Side-chain swaps in a nanobody against a Curvibacter protein E-like domain

The surface this nanobody covers is a sheet of strands rich in aromatic side chains, together with neighbouring loops and a short stretch of helix. It belongs to the target, a surface-adhesin protein E-like domain-containing protein from Curvibacter. Every structure and outcome here is computed, and none is measured.

Target sequence: MHLKKICLATVLVAASTGALAEWFKVSEGEADGGYRIYLDPKSVRKTASKAKVWTMTDYTEYQSTPGGVQYKSILAQHEYDCKEGIWRTVLLTAYRQGMLDGRVVHTEKEPSSWAPVIPDTSADVKFKLVCKYL

Starting nanobody: QVQLVETGGGLVQAGGSLRLSCAASGNIDYIQNMGWFRQAPGKQRELVAAISRGGRTTYADSVKGRFTISRDNTKGSVYLQMNSLKPEDTAVYYCAASYEPGTPLIMEYWGRGTQVTVSS

Residues are numbered sequentially along each chain, without an antibody numbering scheme. Every swap is made in the binder, and each design is built from and compared with the current lead, which is initially the starting nanobody.

1. Is the Y30L/T103W design predicted to bind worse than the current lead? Result: Yes, far worse. In the lead, Tyr30 of the binder's CDR1 rests against target Thr65, Tyr71, Ala94 and His106, while Thr103 in CDR3 only grazes target Tyr35. The new design cannot be placed reliably on the target. Leucine may cover too little of the ring's patch, or tryptophan may crowd CDR3; the pair cannot be separated.

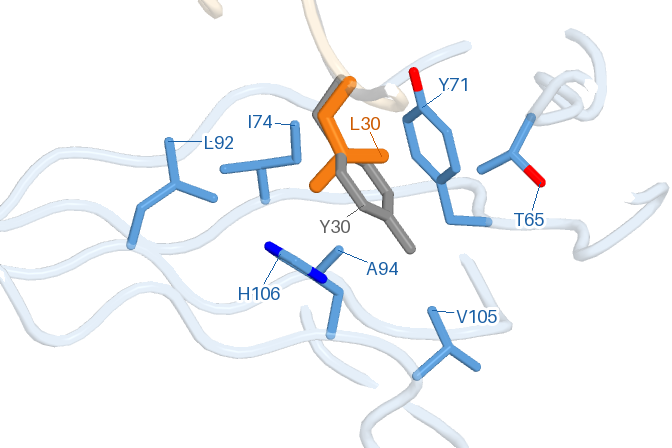
Y30L beside target Thr65, Tyr71, Ala94 and His106, with the old side chain gray, the new one orange and target residues blue. Throughout, dashed lines are the polar contacts of just the one model drawn; a bond that most other predictions lack is treated as absent in the text.

2. Would the G54S design be expected to bind less well than the current lead? Result: No; better binding is expected, and it becomes the lead. Binder position 54, in CDR2, just brushes target Asp32 as either glycine or serine, so the contacts do not explain the gain. Serine is less flexible than glycine and might steady the loop.

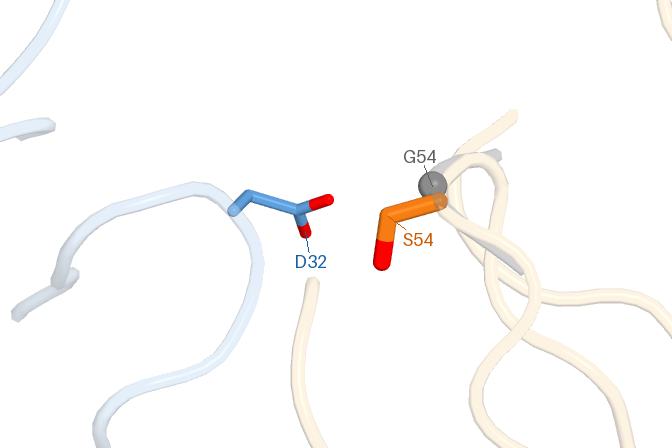
G54S near target Asp32.

3. True or false: D29K/Q32F weakens predicted binding. Result: True, and greatly. In the lead's CDR1, Asp29 lies against target Thr65 and Pro66, and Gln32 hydrogen-bonds to target Tyr59 and Tyr71. No trustworthy complex emerges after the swaps. Phenylalanine cannot make those bonds, and lysine reverses the charge at 29, so either could be responsible.

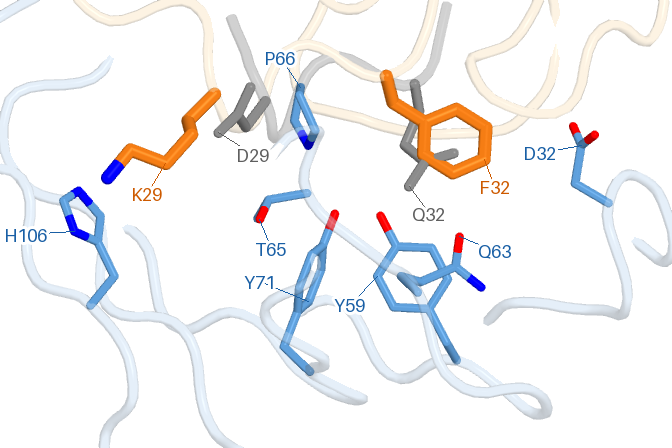
Q32F and D29K with target Tyr59, Thr65, Pro66 and Tyr71.

4. Consider Y30V/P101M. Does it raise, lower or preserve predicted binding? Result: It lowers it sharply, leaving the binding mode uncertain. Valine offers much less surface than the binder's Tyr30 ring. In CDR3, Pro101 nestles among target Tyr35, Ile37, Thr57 and Tyr59, and methionine puts a long, flexible chain where a compact ring sat. Two well-packed sites change at once, so neither takes the blame alone.

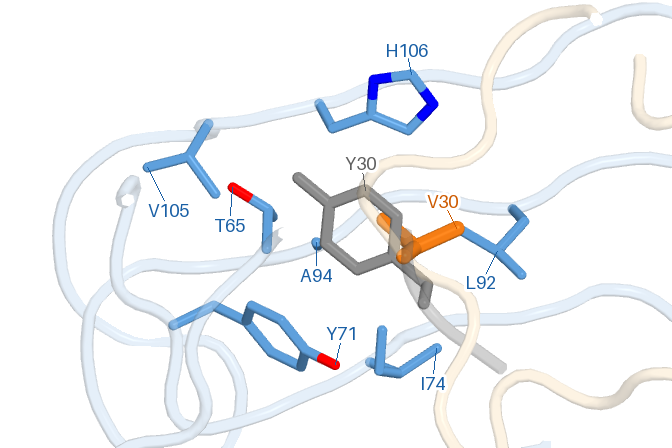
Y30V with target Thr65, Tyr71, Ala94 and His106.

5. Is the T58D design predicted to bind worse than the current lead? Result: No, they are comparable, and the lead is unchanged. Neither threonine nor aspartate at this CDR2 position keeps up any contact with the target, which is probably why the added charge matters little.

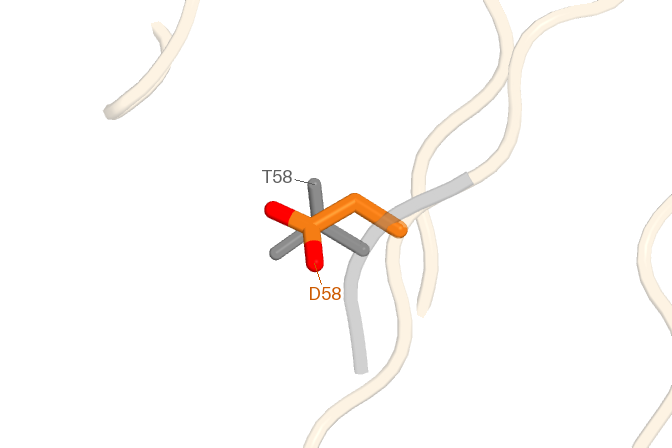
T58D, with no target residue near enough to draw.

6. Would the D29Q/Y109F design be expected to bind less well than the current lead? Result: Yes, much weaker binding is predicted. Gln29 gives up the contact that Asp29 has with target Thr65 and Pro66, and Phe109 in CDR3 loses the tyrosine's contact with target Ser112. The binder shifts, breaking the hydrogen bonds from its Asn27 to target Glu108 and from its Arg53 to the backbone of target Ser64. Its Gln32 also stops packing against target Tyr59. Two modest chemical changes can evidently disturb distant contacts.

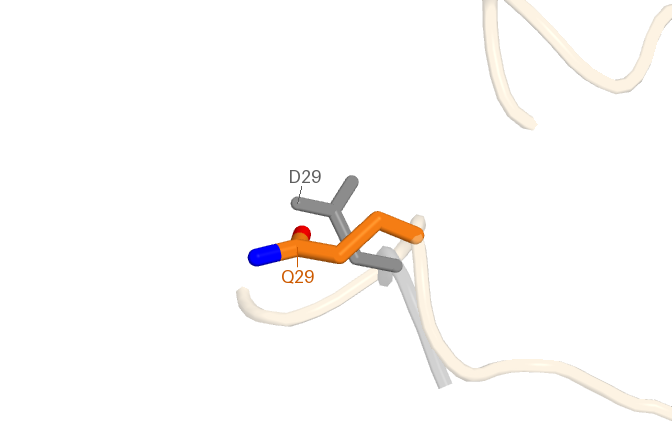
D29Q, with the old binder overlaid on the new pose and no target residue in drawing range.

7. True or false: N27K/E108D weakens predicted binding. Result: True, by a wide margin. In the lead, Asn27 of CDR1 hydrogen-bonds to the target's Glu108, while the binder's own Glu108, in CDR3, leans on target Trp87. Lysine might seem a natural partner for a glutamate, yet this design finds no dependable placement. The longer lysine may fit poorly, or the shorter aspartate may fall short of the tryptophan.

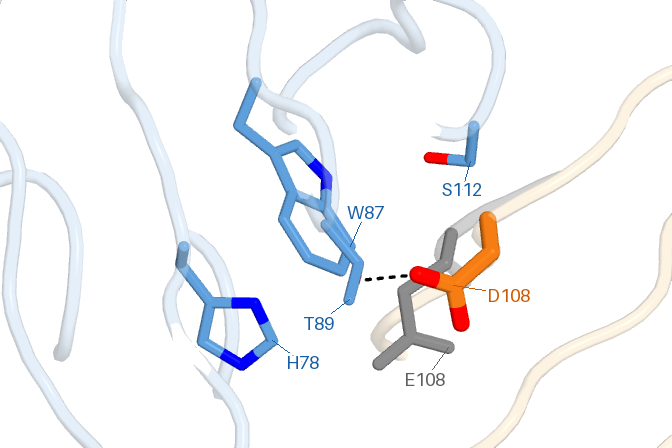
The binder's E108D with target His78, Trp87, Thr89 and Ser112.

8. Consider G102S. Does it raise, lower or preserve predicted binding? Result: It lowers it greatly. Gly102 of CDR3 makes only glancing contact with target Tyr35, yet with serine there the complex cannot be modelled with confidence. Glycine adopts backbone angles that other residues resist, and the loop may need that freedom right after Pro101.

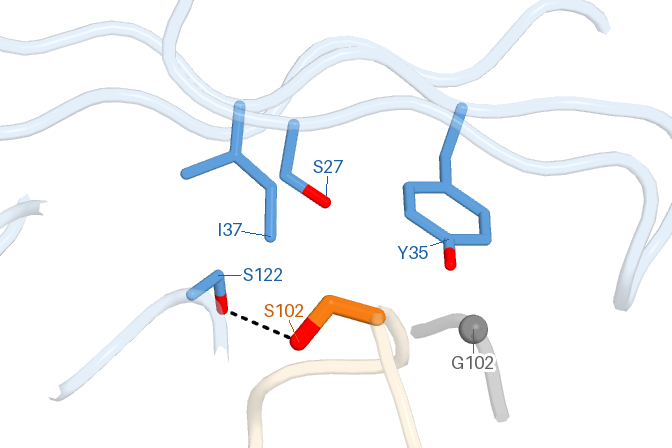
G102S with target Ser27, Tyr35, Ile37 and Ser122.

9. Is the R53D/M107V design predicted to bind worse than the current lead? Result: No, they are comparable, so the lead stays. Arg53 in CDR2 loses its hydrogen bond to the backbone of target Ser64, and Met107 in CDR3 loses a faint touch on target Trp87. Neither replacement engages the target consistently. The binder also sits differently, so the tie does not show that these swaps are harmless in the original arrangement.

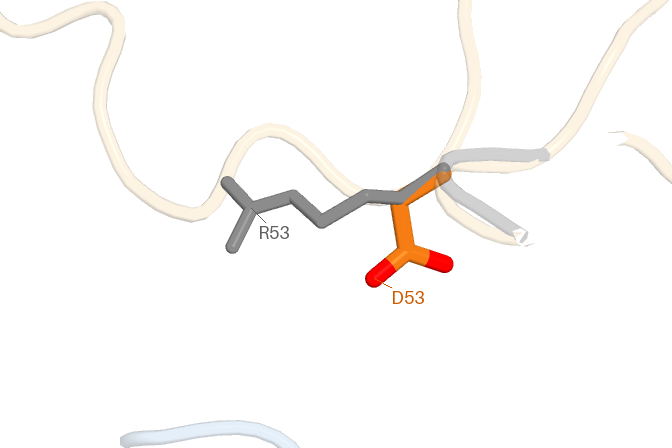
R53D, with the old binder overlaid on the new pose and no target residue close enough to show.

10. Would the P101K design be expected to bind less well than the current lead? Result: Yes, far weaker binding is expected, with no convincing placement of the binder. This swap isolates Pro101, which sits among target Tyr35, Ile37, Thr57 and Tyr59. Lysine brings charge to a largely nonpolar site, but the design with uncharged methionine also fared badly, so the proline's compact shape and rigid backbone are likely what count.

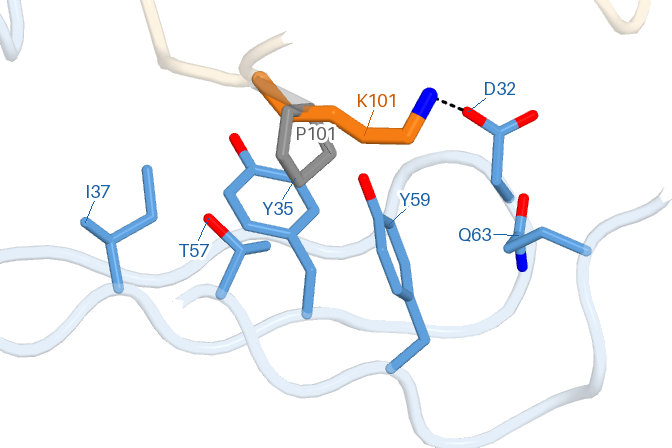
P101K with target Tyr35, Ile37, Thr57 and Tyr59.

11. True or false: G102P weakens predicted binding. Result: True, and severely. Where glycine only skims target Tyr35, proline forms a backbone hydrogen bond to it and meets target Ala31. The binder's Glu108 even gains a hydrogen bond to target Thr89. These added contacts do not explain the loss; as with serine, the loop may be missing glycine's flexibility.

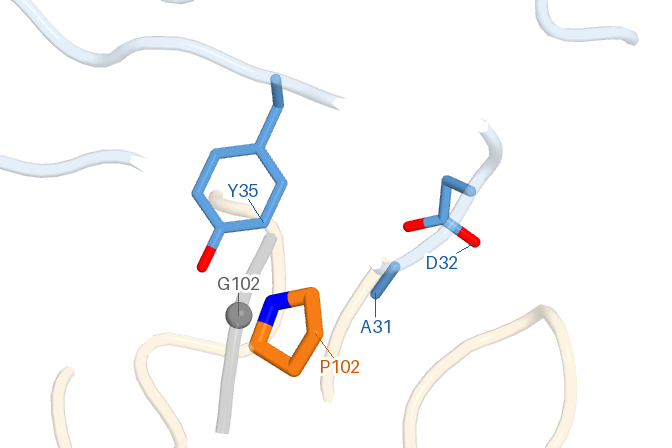
G102P with target Ala31, Asp32 and Tyr35.

12. Consider R53L/I106F. Does it raise, lower or preserve predicted binding? Result: It lowers it. Leu53 cannot keep the arginine's hydrogen bond to target Ser64. In the lead's CDR3, Ile106 touches target Trp87 and the helix residues Ala123 and Lys126, and its backbone hydrogen-bonds to target Ser122. Phe106 touches all four plus target His78, but lacks that bond. The binder's Glu108 again gains a bond to target Thr89. The wider contact may not repay the two lost bonds, though neither swap is tested alone.

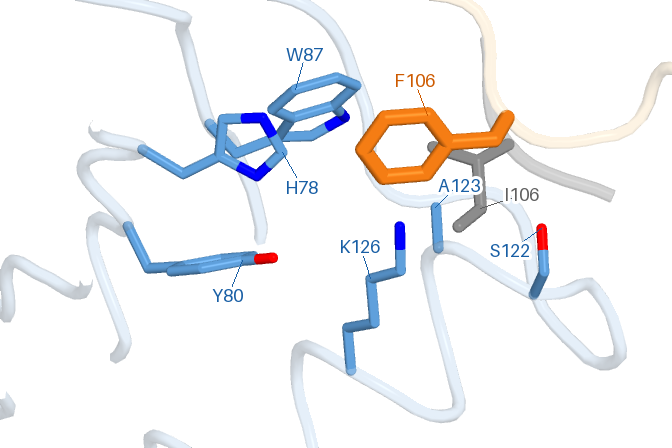
I106F with target His78, Trp87, Ser122, Ala123 and Lys126.

13. Is the D29L/L105Q design predicted to bind worse than the current lead? Result: Yes, much worse, and where it would sit is unclear. Leucine removes the charge of Asp29 beside target Thr65 and Pro66. Glutamine makes CDR3 position 105 polar, where the lead's leucine lightly touches target Thr121 and Ser122. Position 29 is a recurring suspect, but it has always changed alongside another residue.

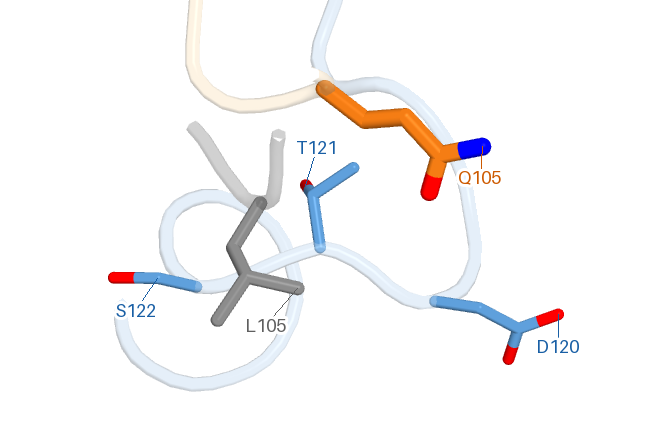
L105Q with target Asp120, Thr121 and Ser122.

14. Would the G102F design be expected to bind less well than the current lead? Result: Yes, far weaker binding is predicted. An aromatic ring might be expected to improve on glycine's slight contact with target Tyr35, but no reliable complex is obtained. Small, rigid and bulky replacements have each fared badly on their own, which suggests that the loop needs glycine itself.

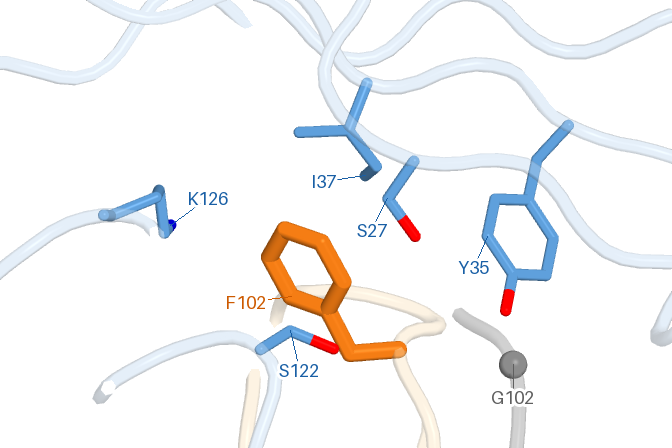
G102F with target Tyr35, Ile37, Ser122 and Lys126.

15. True or false: R56K/I106S weakens predicted binding. Result: False; predicted binding becomes much stronger, and this design takes the lead. In CDR2, Lys56 drops the contact Arg56 has with target Ala31. In CDR3, Ser106 gives up isoleucine's contact with target Lys126 but still touches target Trp87 and Ala123, and it hydrogen-bonds to target Ser122 and the backbone of Ala123. A small hydroxyl side chain plausibly suits the polar groups of this helix, although Lys56 may share the credit.

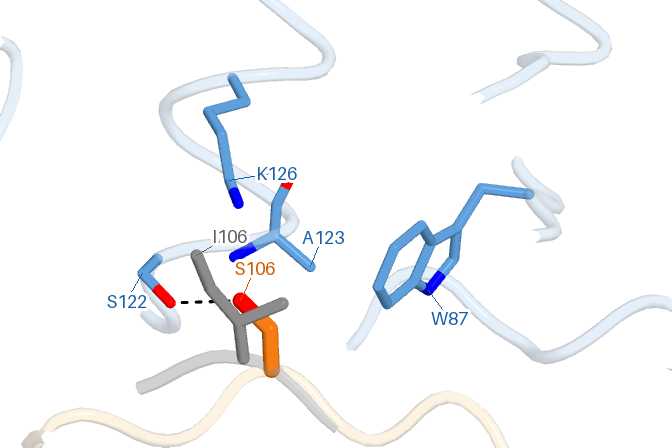
I106S with target Trp87, Ser122, Ala123 and Lys126.

16. Consider S52D. Does it raise, lower or preserve predicted binding? Result: It lowers it substantially. Ser52 in CDR2 sits at the edge of contact with target Asp32, and aspartate puts a second negative charge close to that residue. The binder's Gln32 also loses its packing against target Tyr59. Repulsion between the two carboxylates is the likely cause.

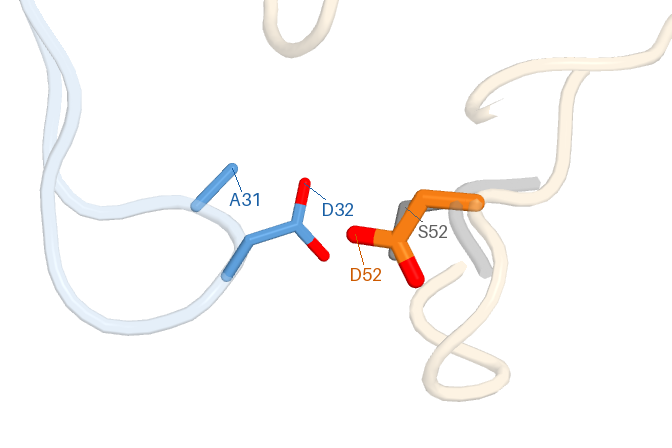
S52D with target Ala31 and Asp32.

17. Is the D29T/S106V design predicted to bind worse than the current lead? Result: Yes, far worse, with no credible arrangement on the target. Valine lacks the hydroxyl that Ser106 offers to target Ser122 and Ala123, and threonine replaces Asp29 beside target Thr65 and Pro66. Earlier leads manage with a nonpolar isoleucine at 106, so the change at 29 may well contribute.

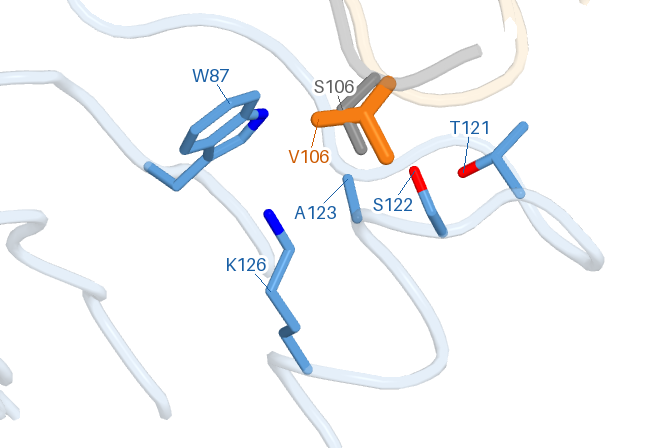
S106V overlaid on the earlier design's pose, with target Trp87, Ser122, Ala123 and Lys126.

The best design overall is design 15, which carries G54S/R56K/I106S. Its interface is modelled with confidence, and it is predicted to bind far better than the starting nanobody.

Final nanobody: QVQLVETGGGLVQAGGSLRLSCAASGNIDYIQNMGWFRQAPGKQRELVAAISRSGKTTYADSVKGRFTISRDNTKGSVYLQMNSLKPEDTAVYYCAASYEPGTPLSMEYWGRGTQVTVSS

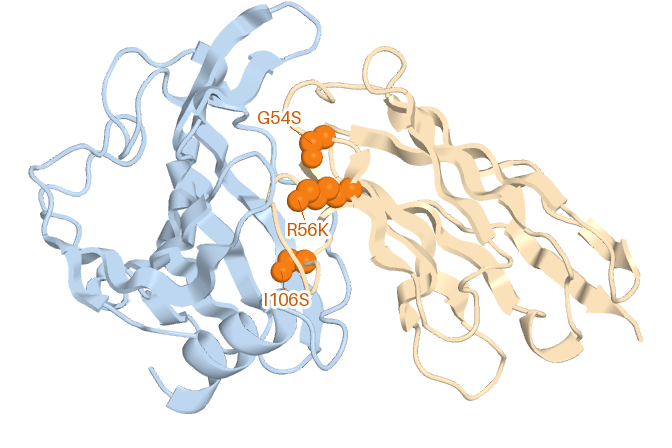
The whole final complex, with the target pale blue, the binder pale orange and the side chains that differ from the start as orange spheres.

What, then, does this target want? On its strands, the predictions favor a compact proline at binder position 101, set among target Tyr35, Ile37, Thr57 and Tyr59 and followed by glycine at 102. Single swaps support both choices. They also favor keeping CDR1 as it is: Asn27 bonding to target Glu108, Asp29 against target Thr65 and Pro66, the Tyr30 ring across its broad patch, and the Gln32 amide bonding to target Tyr59, Gln63 and Tyr71. That evidence comes only from paired swaps.

At the target's helix, the predictions favor a small hydrogen-bonding serine at binder position 106, seen together with Lys56. In CDR2 they favor serine at 54 and are indifferent between threonine and aspartate at 58. The final model also retains binder Glu108 against target Trp87 and binder Tyr109 against target Ser112. Its untested contacts include a salt bridge from binder Glu100 to target Lys126, and framework Trp110 lying on target Ala115, Pro116 and Ile118.

The predictions argue against a negative charge at binder position 52, next to target Asp32, and against disturbing the Pro101 and Gly102 pair. They also give reason to distrust contact alone as a guide: a residue that scarcely meets the target can be hard to replace, and a swap that adds contacts can still lower predicted binding.